Designing a minibinder against a bacterial cytochrome c

The target is a bacterial cytochrome c, with this sequence: MLNMKRQRVTYVVAAAVALAGAACGQRSAPSGSGSPAGVSEAYAPGLGELMTLQQMRHTKLWLAGQAGNWELAAYELDELGEGFDDVVKFHPTHKDSPVAPKDAIPRMMTQPLADLRAAVTKQDSASFVQTYDALTAGCNNCHEATNFAFNRVQRPETNPYPNQVFAPPKR

The starting binder is: QREEVDRILAGNGDTDARAFAEFVLLAREALRENGSPQVRRAYERIRRKARELMTPEQFRRLEAA

The two are predicted to dock like this:
Amino acid sequence: MLNMKRQRVTYVVAAAVALAGAACGQRSAPSGSGSPAGVSEAYAPGLGELMTLQQMRHTKLWLAGQAGNWELAAYELDELGEGFDDVVKFHPTHKDSPVAPKDAIPRMMTQPLADLRAAVTKQDSASFVQTYDALTAGCNNCHEATNFAFNRVQRPETNPYPNQVFAPPKR
Amino acid sequence: QREEVDRILAGNGDTDARAFAEFVLLAREALRENGSPQVRRAYERIRRKARELMTPEQFRRLEAA
């Protein structure tokens, strides 16, 4: 009784979902070898998705530095920087933000990332703590400027990644 | 706009003060183009933060800029 009409509605909805799904996760390689995406509706990661990855990286960076795993700290710091580049690439503007992410992120994040890189390279625990707090302040200042003031981050108080080994590897 | 911020702060101000001076100037531009209540509230929040981060003289220069 309802199958024919429900199938058509399902068909249309499924097609729209499939188009969005086809673009999912293919930011750097949107389609086949050397081909541009060509489609205007290619999936791009949302700002919230990118910031969720940044939250993970921000958390793991702290835990790695506190454990003296400077290689893991360096890795998370590299990933954090690349994640900010992705935010600027995919979300250079944000609709109701009076300051665009493309303007706020470089101004708030460039110097703290560089300072924290120096601390990690020197394996300097005291400098790491100081520069990590400066980075965290940069995150919150950018949120303040981009109409996300309700979204504040801090030093992790617990380890939410019990499946990650933070201790440095043995020789 | 960098030069205007340098003039406002008179060469004195931490990284946050410099950034929020720039944000106030950018947000003024945004507000002139889009006077929505959301943009206006965000501008006022950014402006209030800038005032907290600088001396009264620096903030006065920012307001006059």

All structures and effects on binding described here are computed predictions, not laboratory measurements.

The first mutant is Ala27Asp + Ala30Leu, and its predicted binding is far weaker than that of the starting design, our incumbent. Both alanines sit on the binder's second helix, where Ala27 grazes the target's Pro98 and Val99 and Ala30 rests against Pro98. The mutant has no reliable modelled pose. A charge beside these nonpolar residues is plausibly costly, though the larger leucine may contribute.

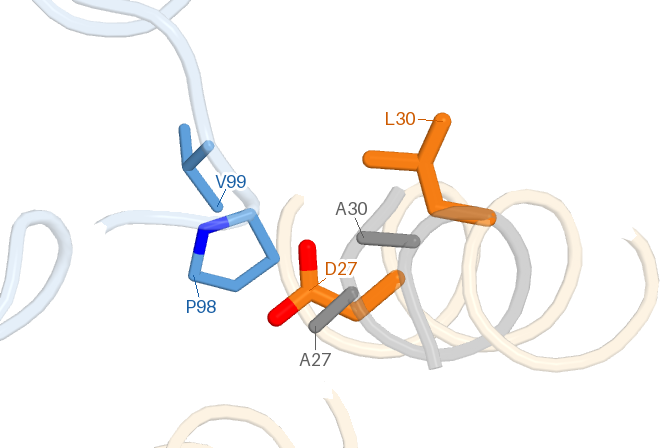
Ala27Asp + Ala30Leu near the target's Pro98 and Val99, with old side chains gray, new ones orange and target residues blue. The close-ups each come from a single predicted structure, whose polar contacts are dashed; the text counts only contacts that most of the models share.

In this binder, Gln38His + Val39Pro + Ile46Met reduces predicted binding. All three lie on the third helix: Gln38 meets the target's Asp96, Val39 brushes its Pro98, and Ile46 leans on its Ala145. The mutant cannot be placed with confidence. Proline lacks the backbone NH that helices use for hydrogen bonding, making it a suspect, but no swap is isolated.

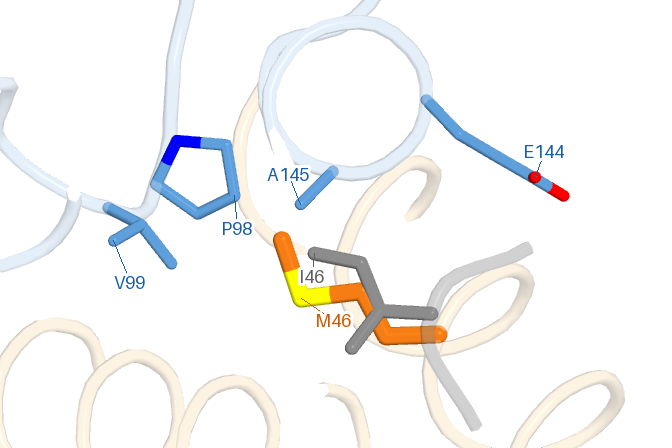
Ile46Met with the target's Pro98, Val99, Glu144 and Ala145.

If Phe20Met + Arg45Leu is applied, binding is expected to go down. The binder's Phe20, on the second helix, lies against the target's Asn141, while its Arg45 hydrogen-bonds to the target's Asn147 and touches Ala149. The new pose is uncertain, but methionine gives up a flat ring and leucine cannot make that hydrogen bond, so either could matter.

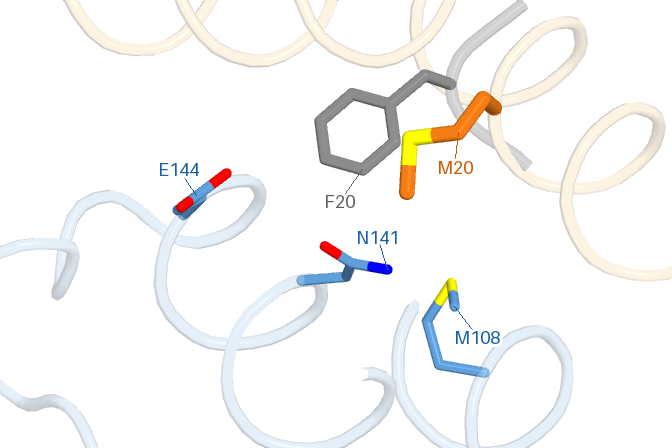
Phe20Met with the target's Met108, Asn141 and Glu144.

For Gln1Leu + Phe20Leu, predicted binding is weaker than the incumbent's. Again no dependable pose emerges. The binder's Gln1 has no lasting contact with the target, so suspicion falls on position 20, where leucine offers the target's Asn141 less surface than phenylalanine does.

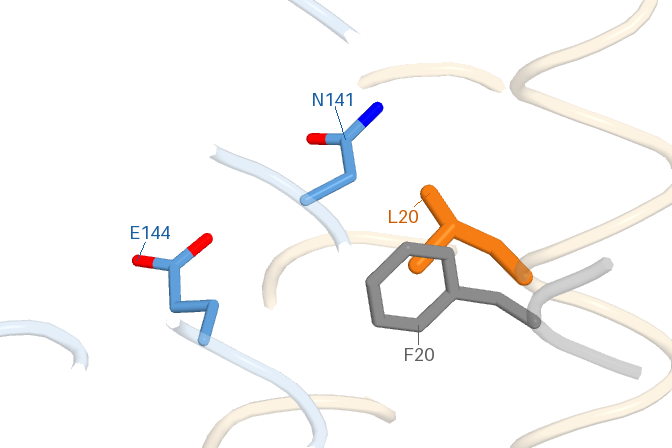
Phe20Leu with the target's Asn141 and Glu144.

The pair Ala30Leu + Ile46Leu lowers predicted binding. The binder's Leu30 still touches the target's Pro98, and its Leu46 still touches Ala145, so the contacts do not explain the loss. Keeping the same partners need not mean fitting them equally well.

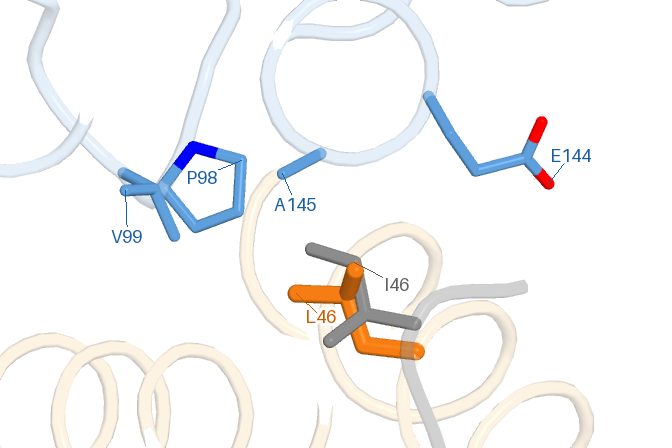
Ile46Leu with the target's Pro98, Val99, Glu144 and Ala145.

With Phe20Trp + Ala30Ser, binding is predicted to rise sharply. Where the binder's Phe20 met only the target's Asn141, tryptophan spreads across Asn141, Glu144 and Ala145 and hydrogen-bonds to Asn141. The binder's Ser30 keeps the contact with the target's Pro98 and adds a hydrogen bond to its backbone. Nearby contacts rearrange, with the binder's Arg45 trading the target's Asn147 for the backbone of Ala145. A broader ring and a small hydrogen-bond donor both seem suitable, though their shares cannot be separated. This mutant becomes the incumbent.

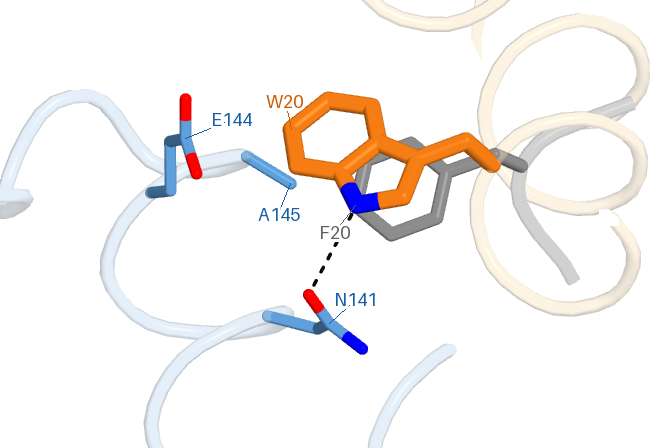
Phe20Trp with the target's Asn141, Glu144 and Ala145.

The next mutant is Ala19Ile + Gln38Lys + Val39Ile, and its predicted binding is stronger than the incumbent's. On the binder's second helix, Ile19 reaches the target's Arg107 as well as Met108, which alanine already touched. The binder's Gln38 and Val39 only skimmed the target loop containing Asp96 and Pro98. Now Lys38 forms a salt bridge with Asp96, and Ile39 settles against both residues. Charge pairing and fuller packing apparently outweigh the loss of hydrogen bonds from the binder's Asp16 and Trp20 to the target's Asn141. All three swaps are carried forward.

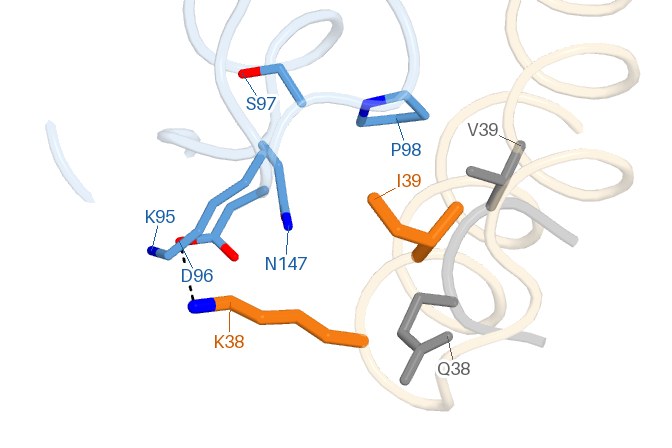
Val39Ile and Gln38Lys with the target's Lys95, Asp96, Ser97, Pro98 and Asn147.

In this background, Arg45Tyr + Lys49Ala weakens predicted binding. In the incumbent, the binder's Arg45 again hydrogen-bonds to the target's Asn147, and Lys49, a turn further along, just reaches the target's Asn141 and Glu144. Neither replacement keeps a steady contact, suggesting that long, flexible polar side chains are useful here.

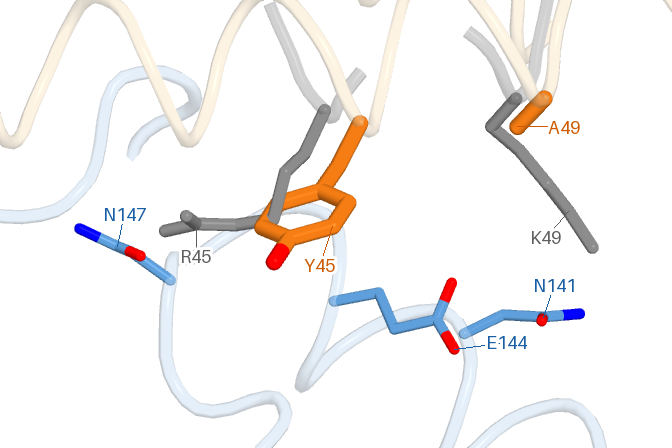
Arg45Tyr + Lys49Ala with the target's Asn141, Glu144 and Asn147.

If Asp14Asn + Lys38Gln is applied, binding is expected to fall steeply. Position 14, in a binder loop, has no stable contact with the target before or after. Returning position 38 to glutamine removes the salt bridge and leaves only glancing contact with the target's Asp96 and Asn147. The lost charge pair is the likeliest cause, although an indirect effect of Asn14 remains possible.

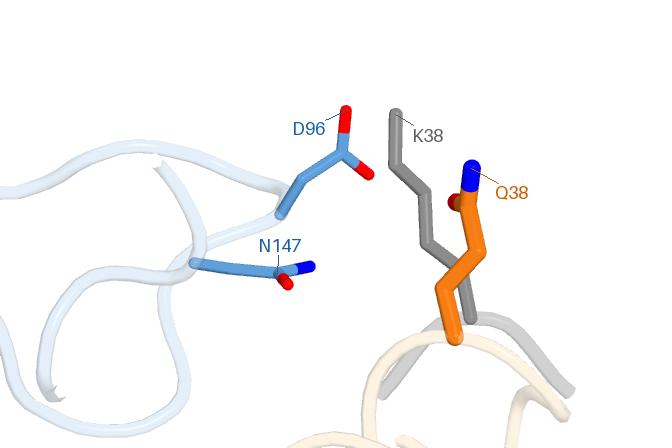
Lys38Gln with the target's Asp96 and Asn147.

The Phe23Ile + Ala27Gly mutant is predicted to bind more weakly than the incumbent. The binder's Phe23, on the second helix, nestles among the target's Val99, Ala104, Arg107, Met108 and Ala145, whereas isoleucine reaches only Val99 and Met108. Glycine loosens the binder's contact with the target's Pro98 and tends to destabilize helices. Both swaps probably leave this largely nonpolar surface underfilled.

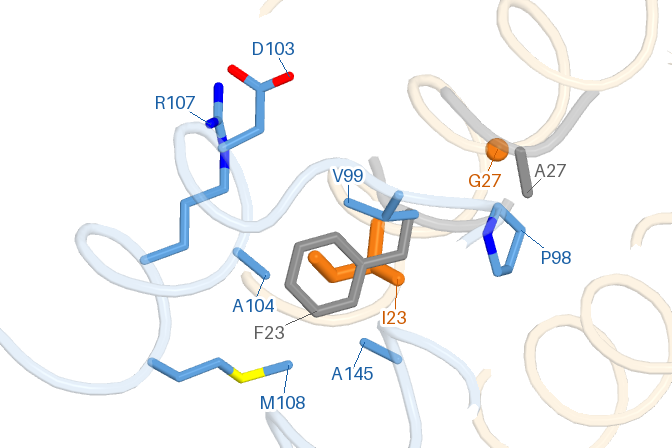
Phe23Ile + Ala27Gly with the target's Pro98, Val99, Asp103, Ala104, Arg107, Met108 and Ala145.

The combination Ile19Leu + Trp20Tyr + Ala42Arg greatly reduces predicted binding. No trustworthy pose remains. The binder's Ala42, on the third helix, fits against the target's Pro98 and Asn147, where arginine may be too large. The other swaps reshape side chains lying on the target's Arg107 and Met108 and on its Asn141, Glu144 and Ala145, so the cause stays open.

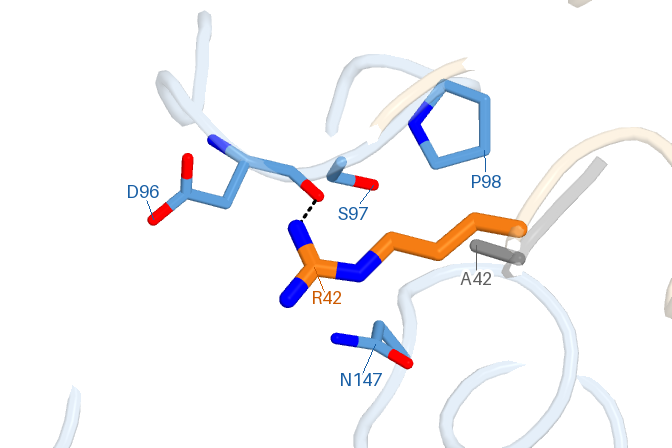
Ala42Arg with the target's Asp96, Ser97, Pro98 and Asn147.

With Glu22Gln + Phe23Asp + Ile39Trp, binding is expected to drop a long way. The mutant's placement is unreliable, so only the old contacts can guide us. Glutamine removes the charge that pairs the binder's Glu22 with the target's Arg107, aspartate puts a charge where the Phe23 ring sat, and tryptophan may crowd the target's Asp96 and Pro98. Any of these could be costly.

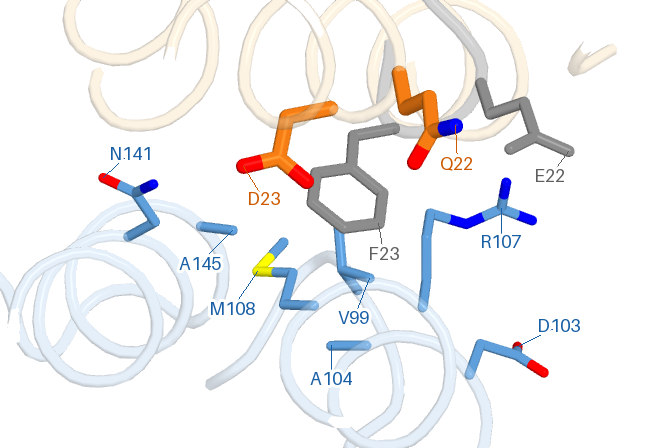
Phe23Asp and Glu22Gln with the target's Val99, Asp103, Ala104, Arg107, Met108, Asn141 and Ala145.

For Glu22Trp + Phe23Ile + Ile46Tyr, predicted binding is far weaker than the incumbent's. The binder's Trp22 lies against the target's Arg107 without a salt bridge, and Ile23 retains only the target's Met108 and Ala145. Tyr46 keeps isoleucine's contacts with the target's Pro98 and Ala145, adding Val99 and a hydrogen bond to the Ala145 backbone. The binder shifts, and its Ile39 leaves the target's Asp96. New hydrogen bonds, including those from binder Asp16 and Trp20 to target Asn141, apparently cannot offset the losses.

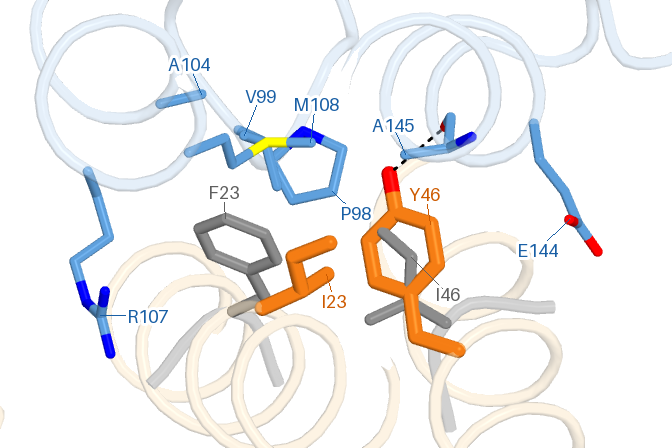
Phe23Ile and Ile46Tyr with the target's Pro98, Val99, Ala104, Arg107, Met108, Glu144 and Ala145.

In this binder, Glu22Gln + Ile39Tyr cuts predicted binding sharply. The binder's Gln22 holds the target's Arg107 by a hydrogen bond in place of the salt bridge. Tyr39 extends along the target's loop from Lys95 to Pro98 and hydrogen-bonds to the Lys95 backbone, while the binder's Ile46 loses touch with Pro98. The missing charge, the extra bulk or both may be responsible. Wider contact alone does not make a better design.

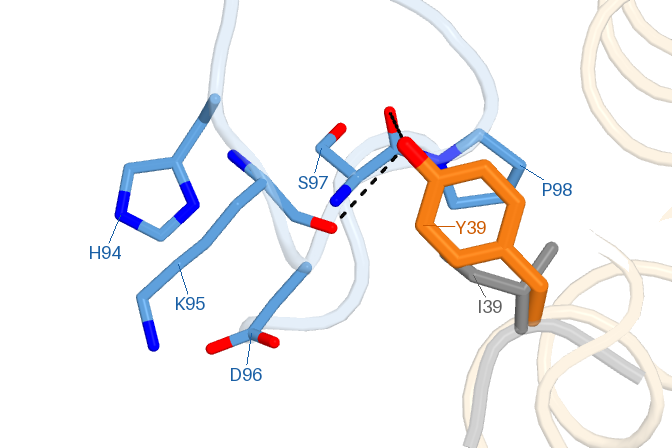
Ile39Tyr with the target's His94, Lys95, Asp96, Ser97 and Pro98.

If Phe23Trp + Leu26Tyr is applied, binding is expected to stay about flat. The binder's Trp23 keeps phenylalanine's partners and adds a hydrogen bond to the target's Asn141. On the same helix, Leu26 touched only the target's Asp103, whereas tyrosine also reaches Pro98 and Val99 and hydrogen-bonds to Asp103 and the Ala100 backbone. These bonds may merely repay the cost of taking polar groups out of water. Neither swap is kept.

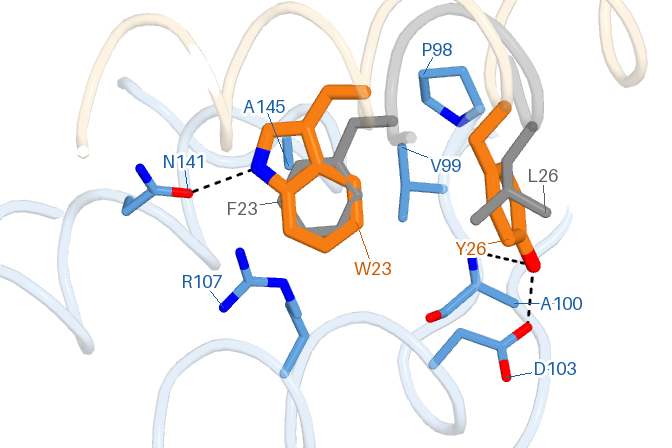
Phe23Trp + Leu26Tyr with the target's Pro98, Val99, Ala100, Asp103, Arg107, Asn141 and Ala145.

The next mutant is Gln1Met + Lys49Arg, and its predicted binding is stronger than the incumbent's. Neither residue at binder position 1 engages the target steadily. The binder's Lys49 only brushed the target's Asn141 and Glu144, but arginine hydrogen-bonds to the former and forms a salt bridge with the latter. Its longer reach and broad charged tip probably explain the gain. Both swaps are kept.

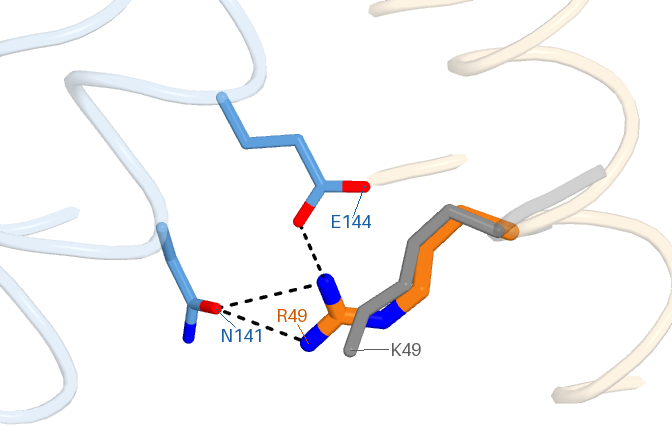
Lys49Arg with the target's Asn141 and Glu144.

That mutant is the best design overall, with a confidently modelled interface and far stronger predicted binding than the start. It carries Gln1Met + Ala19Ile + Phe20Trp + Ala30Ser + Gln38Lys + Val39Ile + Lys49Arg, and its sequence is: MREEVDRILAGNGDTDARIWAEFVLLARESLRENGSPKIRRAYERIRRRARELMTPEQFRRLEAA

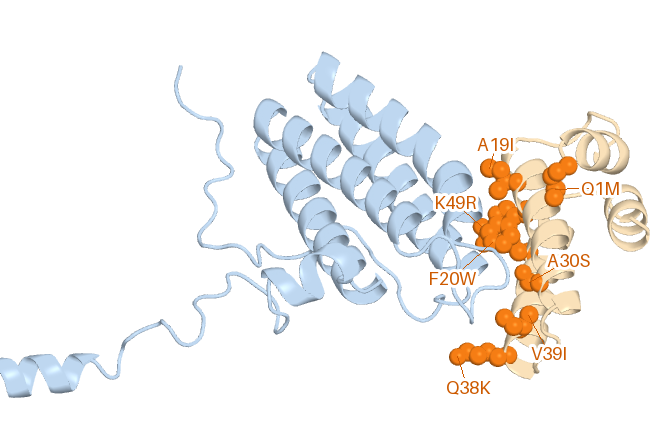
The whole final complex, with the target pale blue, the binder pale orange and side chains that differ from the start as orange spheres.

For this target, the predictions favor an aromatic center on the binder's second helix. Phe23 fills the space among the target's Val99, Ala104, Arg107, Met108 and Ala145, and Trp20 covers its Asn141, Glu144 and Ala145. Medium-sized nonpolar binder residues surround them: Ile19 by the target's Arg107 and Met108, Leu26 by its Asp103, and Ile39 and Ile46 by its Pro98. Close to that proline, the favored binder residues are small: Ala27, Ala42 and Ser30, which also bonds to its backbone.

Around this packing, the predictions favor complementary charges, pairing the binder's Glu22, Lys38 and Arg49 with the target's Arg107, Asp96 and Glu144 respectively, while the binder's Arg45 hydrogen-bonds to the target's Asn147. Since the swaps come in groups, the warnings are inferences. On the binder, avoid shrinking the rings at 20 and 23, neutralizing 22 or 38, replacing Arg45 with a bulky uncharged residue, placing acids at 23 or 27, putting proline or a large ring at 39, or adding bulk at 30 and 42.